Biochemist: We start with a nanobody directed at the FlgN protein from Clostridiaceae.

The target sequence is: MIEKLIYVFEKEKEALKILLNLLEQQHEYLTKEDVFALDAIVKKIENANKDVASLEMERRSITGEQSIREIVKNFGNENLDLLYREIQHLLHELKTQKDSNDILIRQGLGFTTQILDFINPSGKTPKTYNSYGKVKR

The starting binder is: QVQLVESGGGLVRTGGSLRLSCAASGSIGYSTRMKWYRQAPGLQREWIATIGPYGPPGYASSVEGRFTGSRENEETVYLYLNNLEPEDTAVYYCEVRDLEQGRWYWGQGTQVTVSS

Modelled complex:
């Protein structure tokens, strides 16, 4: 169990890093008002979110209903603990980056449901925006 | 291509201080996160600090309060290591992602050794 969990966490870490990089690119494109790049990155962000969701499903198949924090603590494995800490930090970085991108989208460029839905599927965002997800060129 | 060079490591006594630097071969922009990691023998690389474009730097709990990260300019970041303990002995790396190429870059690392 622990070795499978370490493997899935390693994959999740890499997927989260890819997603974070795409959100960083999106931020740069928002500040430059690069409409072509903004349109092109939407699909990449969607795919990265799907990859993260798939890995979350795989992790839950290993851990079931148990708390990840308790599992990591109970094993006492240093490599697993380090990996868990990095994933927690990546999730915080993703939230911070998403919030910054949301500010730019709301204030100057409009809103995109596709980006907000894939980053935060809680349903807080409106159903449909057409600005960046619908820019045709 | 972006190349990263870490420097400033060395041998220090417990309680000592060091300043590590990470220099890039070109501008990496203020919008890019620069991160510090370390790797002790037998462990995976441990994230220890992020110098990002938004808000104060982030730190791992193992180093918070003792280490301080800062960005000097578009090419250079520092990591100030204070109150060093033997457990801080590791090779220290910086990481940056080239946004245009979508690739992660690591430097060669700089050795920090803390004697008791």
């Amino acid at each position: 169990m622990i070795e499978k969990l370490i493997y899935v966490f390693e994959k999740e870490k890499e997927a989260l890093k890819i997603l974070l990089n795409l959100l960083e690119q999106q931020h740069e494109y928002l500040t430059k008002e690069d409409v072509f790049a903004l349109d092109a990155i939407v699909k990449k962000i969607e795919n990265a979110n799907k990859d993260v969701a798939s890995l979350e499903m795989e992790r839950r198949s290993i851990t079931g209903e148990q708390s990840i924090r308790e599992i990591v603590k109970n094993f006492g494995n240093e490599n697993l603990d380090l990996l868990y800490r990095e994933i927690q930090h990546l999730l915080h970085e993703l939230k911070t980056q998403k919030d910054s991108n949301d500010i730019l989208i709301r204030q100057g460029l409009g809103f995109t449901t596709q980006i907000l839905d894939f980053i935060n599927p809680s349903g807080k965002t409106p159903k449909t925006y057409n600005s960046y997800g619908k820019v045709k060129r | 291509q972006v190349q990263l060079v870490e420097s400033g490591g060395g041998l220090v006594r417990t309680g000592g201080s060091l300043r590590l630097s990470c220099a890039a071969s070109g501008s990496i922009g203020y919008s890019t996160r620069m991160k510090w990691y370390r790797q002790a023998p037998g462990l995976q690389r441990e994230w220890i600090a992020t110098i990002g474009p938004y808000g104060p730097p982030g730190y791992a709990s193992s180093v918070e309060g003792r280490f301080t990260g800062s960005r000097e300019n578009e090419e250079t970041v520092y990591l100030y290591l204070n109150n060093l303990e033997p457990e801080d002995t590791a090779v220290y790396y910086c990481e940056v992602r080239d946004l245009e190429q979508g690739r992660w870059y690591w430097g060669q690392g700089t050795q920090v050794t803390v004697s008791s």

How does it sit?

Structural biologist: All structures and binding outcomes here are computed, not measured. Numbering runs sequentially along each chain, without an antibody scheme. The binder lies against target helices. Its CDR1 residue R33 forms salt bridges with target E24 and E93, its CDR2 residue Y54 hydrogen-bonds to target H27 and Q97, and CDR3 meets target K17, I18, N21 and Q25. Its framework residues Y37 and W47 rest against target E86.

Biochemist: What is the expected outcome of the first trial, Y54->N?

Structural biologist: Probably diminished binding. Besides its hydrogen bonds, the tyrosine lies against target H27, T96, Q97 and S100. Asparagine may be too small to cover that patch, though the variant cannot be placed reliably.

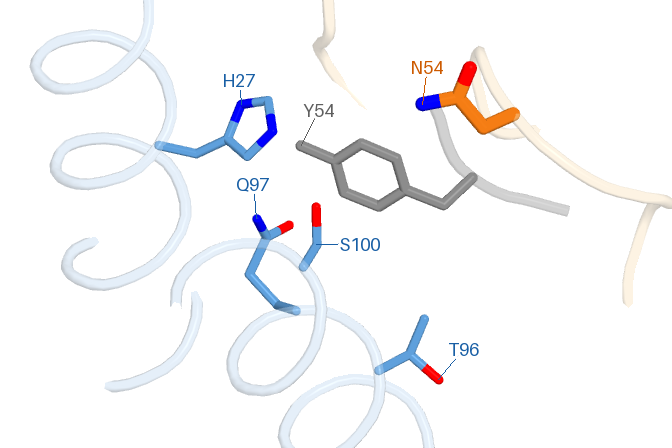
Y54->N beside target H27, T96, Q97 and S100, with the old side chain gray, the new one orange and target residues blue. The close-ups each come from a single predicted structure, whose polar contacts are dashed; the description keeps to bonds found in a majority of the models.

Biochemist: How does G55->R/R97->M compare with the starting design?

Structural biologist: It is predicted to bind more weakly. Binder G55 in CDR2 has no stable contact, while R97 in CDR3 makes a hydrogen bond to target N21 that methionine is unlikely to replace. Without a trustworthy pose, neither substitution can take the blame.

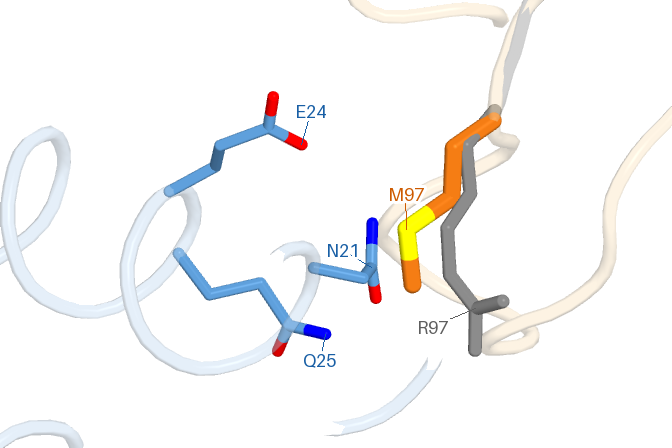
R97->M laid onto the earlier design's pose, near target N21, E24 and Q25.

Biochemist: How does binding shift, if at all, with G55->R/L99->N?

Structural biologist: The prediction shifts downward. Binder L99 in CDR3 normally leans on target Q25. The variant trades that hydrophobic side chain for an amide and adds a positive charge at 55, but its contacts are too uncertain to explain the drop.

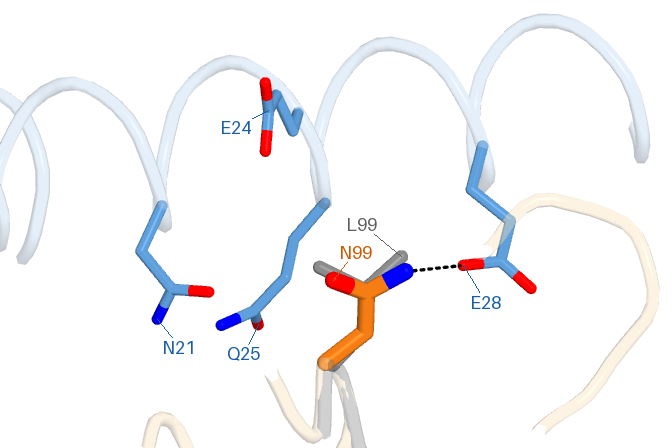
L99->N near target N21, E24, Q25 and E28.

Biochemist: Does R33->S/L99->N/G102->Q weaken or strengthen binding?

Structural biologist: It weakens predicted binding. Serine cannot reproduce the salt bridges from binder R33 to target E24 and E93, which is one plausible cost. Binder L99 changes too, as does G102 in CDR3, which only grazes target N21. No dependable pose emerges.

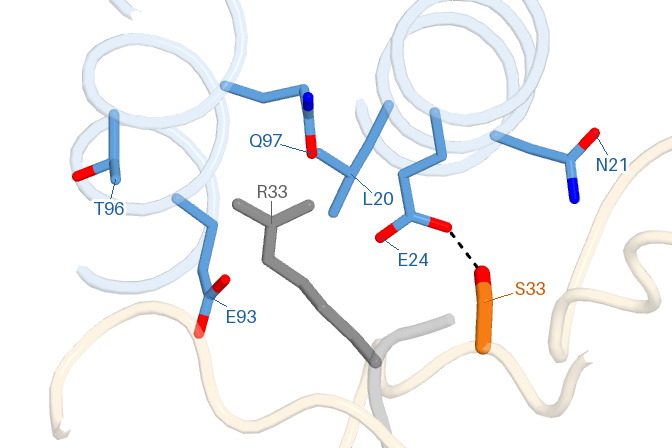
R33->S near target L20, E24, E93 and Q97.

Biochemist: What should we expect from R33->S/G55->R/L99->N?

Structural biologist: Probably much improved binding, and this becomes the working design. The pose shifts, and binder R55 takes over R33's salt bridges to target E24 and E93 and its hydrogen bond to Q97. Binder S33 hydrogen-bonds to target E24, including through the backbone, and N99 bonds to target N21 and Q25.

G55->R/L99->N fares poorly with R33 still present, so the serine matters in this combination. My inference is that the acidic patch accommodates one arginine, and shrinking residue 33 lets R55 in.

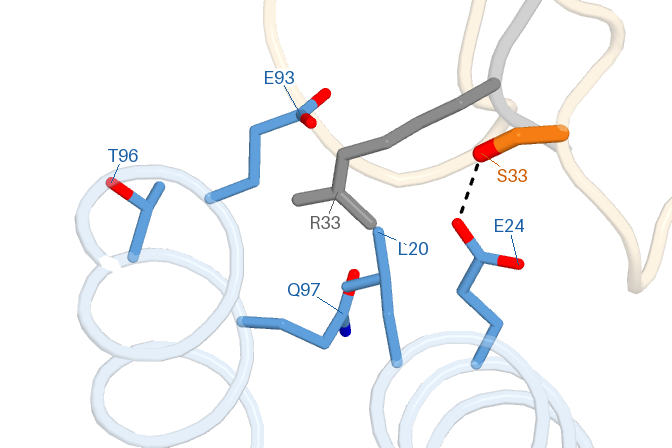
R33->S with target L20, E24, E93, T96 and Q97.

Biochemist: Describe how S31->G/Y54->D/R97->N binds compared with that working design.

Structural biologist: More weakly, by prediction. In CDR1, glycine loses S31's hydrogen bond to target E28. Binder D54 bonds to target H27 but gives up the ring's packing against E24 and E28, whose charges may repel it. A new hydrogen bond from binder N97 to target N21 apparently does not compensate.

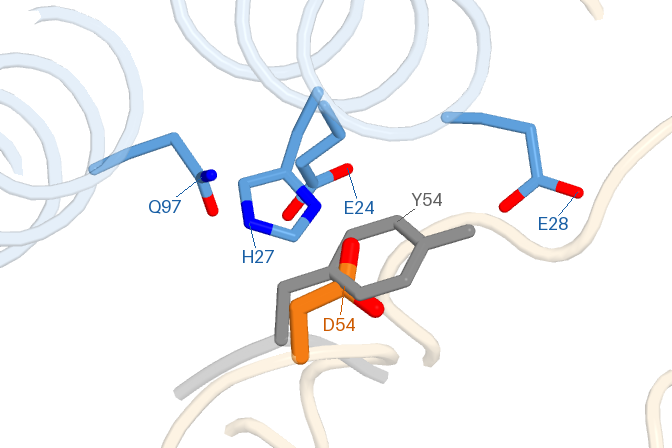
Y54->D beside target E24, H27, E28 and Q97.

Biochemist: Can you tell me whether binding shifts with T32->S/R55->Y/R97->M?

Structural biologist: Modelled binding falls sharply. In the working design, T32 in CDR1 and R97 both meet target N21, while R55 pairs with target E24 and E93. Neutral tyrosine cannot form those salt bridges, a likely cost, though the substitutions come together and the new pose is uncertain.

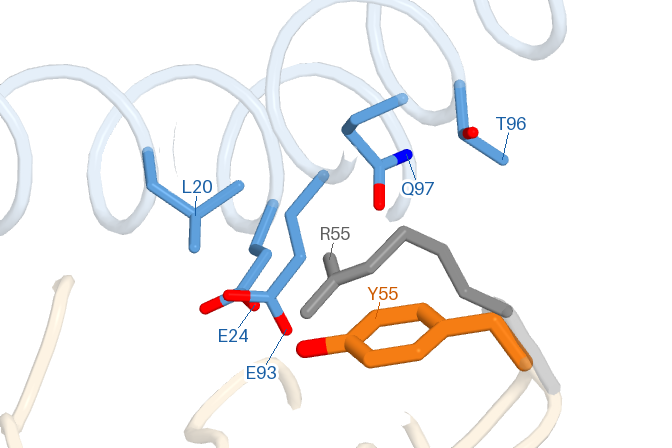
R55->Y laid onto the earlier design's pose, near target L20, E24, E93, T96 and Q97.

Biochemist: Does R97->M/G102->Q weaken or strengthen binding?

Structural biologist: It strengthens predicted binding, and both substitutions join the working design. Binder M97 rests against target N21 as the arginine does, and residue 102 has no stable contact before or after. The contacts do not explain the gain or assign it to either substitution.

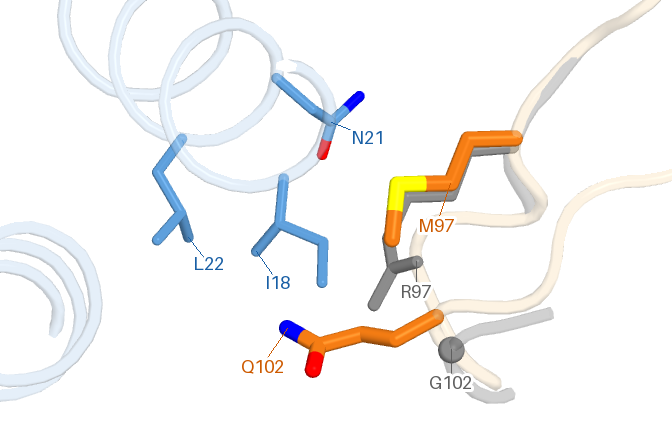
R97->M/G102->Q near target I18, N21 and L22.

Biochemist: What is the expected outcome of N99->R?

Structural biologist: Probably about unchanged binding, so N99 stays. The arginine gives up a hydrogen bond to target N21 for packing against Q25 and a salt bridge with E28, seemingly an even trade.

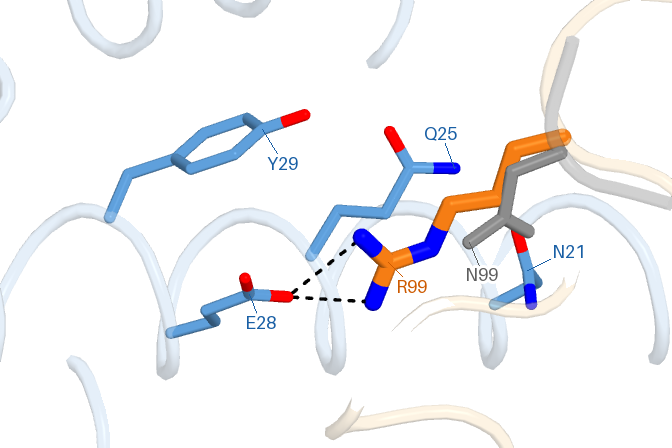
N99->R near target N21, Q25, E28 and Y29.

Biochemist: How does G58->K compare with the working design?

Structural biologist: It is predicted to bind far more weakly. This CDR2 glycine just brushes target H89. There may be little room for a long side chain, although no reliable pose is available to confirm that.

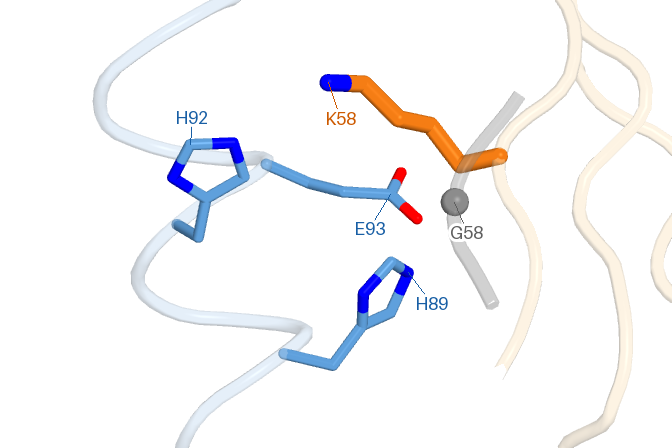
G58->K beside target H89, H92 and E93.

Biochemist: How does binding move, if at all, with T50->K/P53->S?

Structural biologist: Steeply downward in the prediction. Both sit in CDR2. Binder T50 touches target E93, and lysine adds salt bridges to E24 and E93, while serine loses the proline's packing against E24. Meanwhile binder K35 loses its salt bridge to target E93, and binder T32 and S33 lose hydrogen bonds. Another cation here may simply displace existing partners.

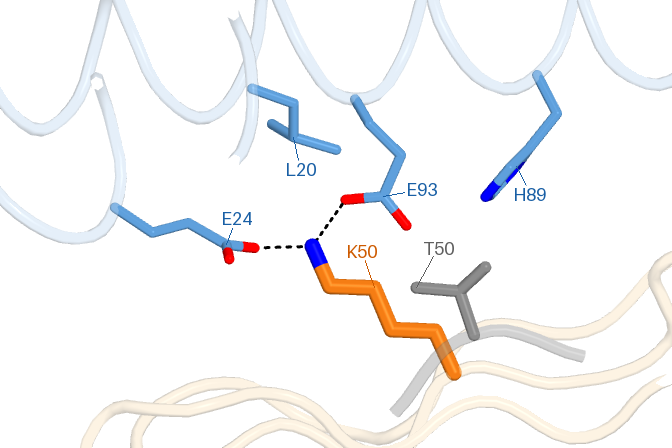
T50->K near target L20, E24, H89 and E93.

Biochemist: Does Y54->H weaken or strengthen binding?

Structural biologist: Neither; predicted binding is roughly steady, and Y54 stays. Tyrosine lies against target E24, H27 and E28, whereas histidine concentrates on H27, with packing and a hydrogen bond. A smaller polar ring seems an adequate substitute.

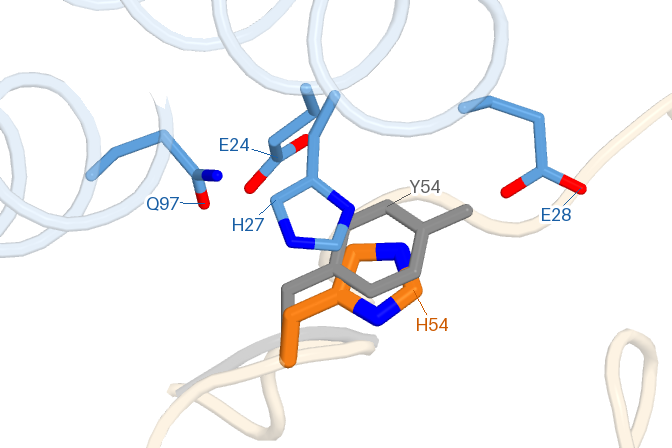
Y54->H beside target E24, H27, E28 and Q97.

Biochemist: What do you expect of S33->T/Y54->G?

Structural biologist: Probably greatly diminished binding. Threonine keeps the serine's hydrogen bonds to target E24, but glycine loses the ring's contacts, and binder R55 stops packing against target Q97. The missing ring looks the likelier cause, though threonine's extra methyl could contribute.

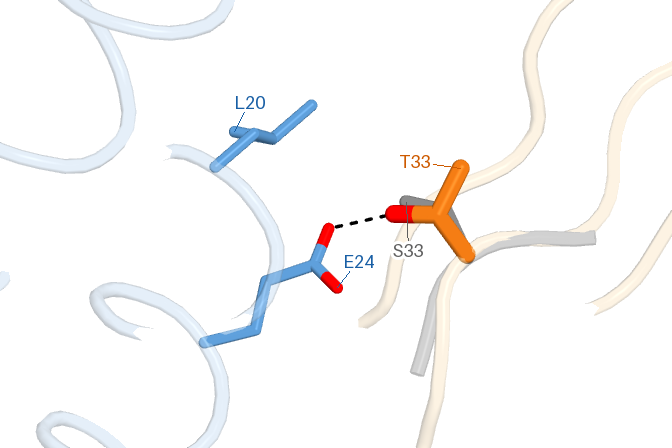
S33->T beside target L20 and E24.

Biochemist: Describe how Y30->M/K35->N/R55->I compares with the working design.

Structural biologist: Its computed binding is far weaker, with no credible pose. In CDR1, Y30 only skims target E28, but K35 pairs with target E93. Binder R55 pairs with both E24 and E93, so removing these positive charges plausibly leaves the acidic patch without partners.

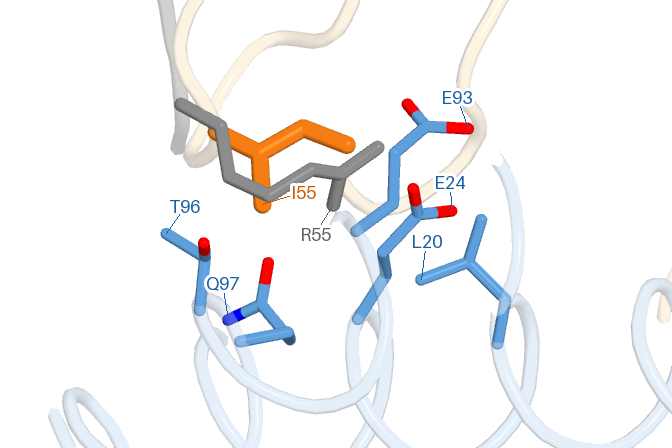
R55->I laid onto the earlier design's pose, near target L20, E24, E93, T96 and Q97.

Biochemist: Can you say whether binding shifts with W104->T?

Structural biologist: The prediction shifts upward, and T104 enters the working design. The CDR3 tryptophan lies against target K17, whereas threonine hardly reaches target E14. The gains appear elsewhere: binder Y30 settles against target E28, Q102 against target I18, and N99 adds a backbone hydrogen bond with target Q25. Removing bulk may let the loops seat better.

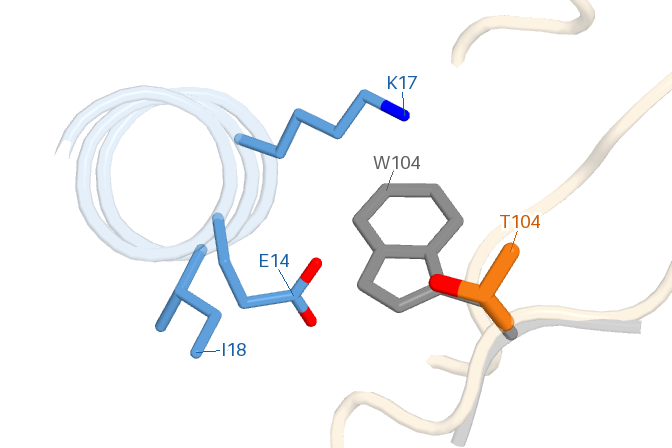
W104->T near target E14, K17 and I18.

Biochemist: Does G58->E weaken or strengthen binding?

Structural biologist: It weakens predicted binding, so glycine stays. In place of a glancing contact with target H89, glutamate hydrogen-bonds to H92 but brings its negative charge near E93. Binder T32 and P53 also lose contacts with target E24. Repulsion may contribute, but since lysine also fares poorly, glycine's size or backbone flexibility may matter more.

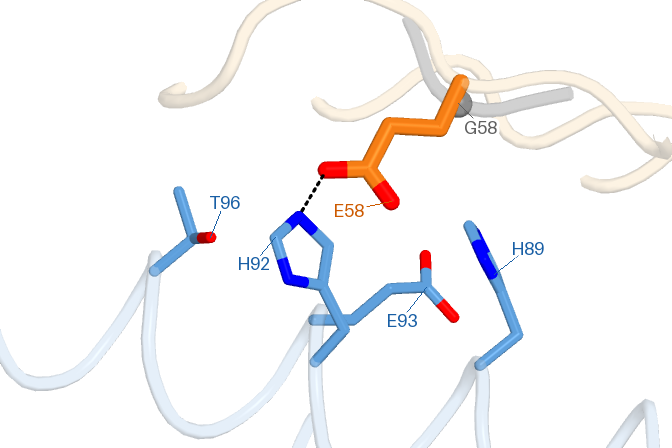
G58->E beside target H89, H92, E93 and T96.

Biochemist: Which design comes out best overall?

Structural biologist: The one carrying R33->S/G55->R/R97->M/L99->N/G102->Q/W104->T. It is predicted to bind far better than the start, with a confidently modelled interface.

Its sequence is: QVQLVESGGGLVRTGGSLRLSCAASGSIGYSTSMKWYRQAPGLQREWIATIGPYRPPGYASSVEGRFTGSRENEETVYLYLNNLEPEDTAVYYCEVMDNEQQRTYWGQGTQVTVSS

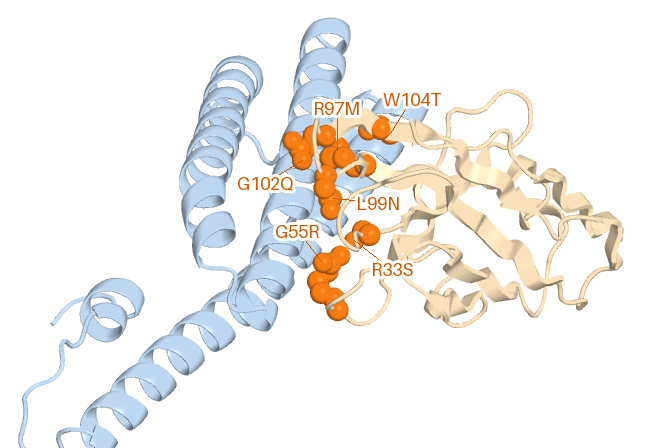
The whole final complex, with the target pale blue, the binder pale orange and side chains that differ from the start as orange spheres.

Biochemist: What does this target want from a binder?

Structural biologist: The predictions favor an arginine at binder position 55 spanning target E24 and E93, together with a small hydrogen-bonding residue at 33. They favor a ring at 54, tyrosine or histidine, against target H27, and a polar residue at 99 near target Q25. Binder M97 and Q102, introduced as a pair, meet target I18 and N21, and threonine is preferred to tryptophan at 104. Binder Y37 and W47 against target E86, and binder E95 paired with target K17, persist but are never varied.

The predictions disfavor long charged side chains at 58 and asparagine at 54. With less certainty, because those substitutions come in combinations, they also argue against glycine or aspartate at 54, replacing R55, or crowding its acidic patch with another positive charge at 33 or 50.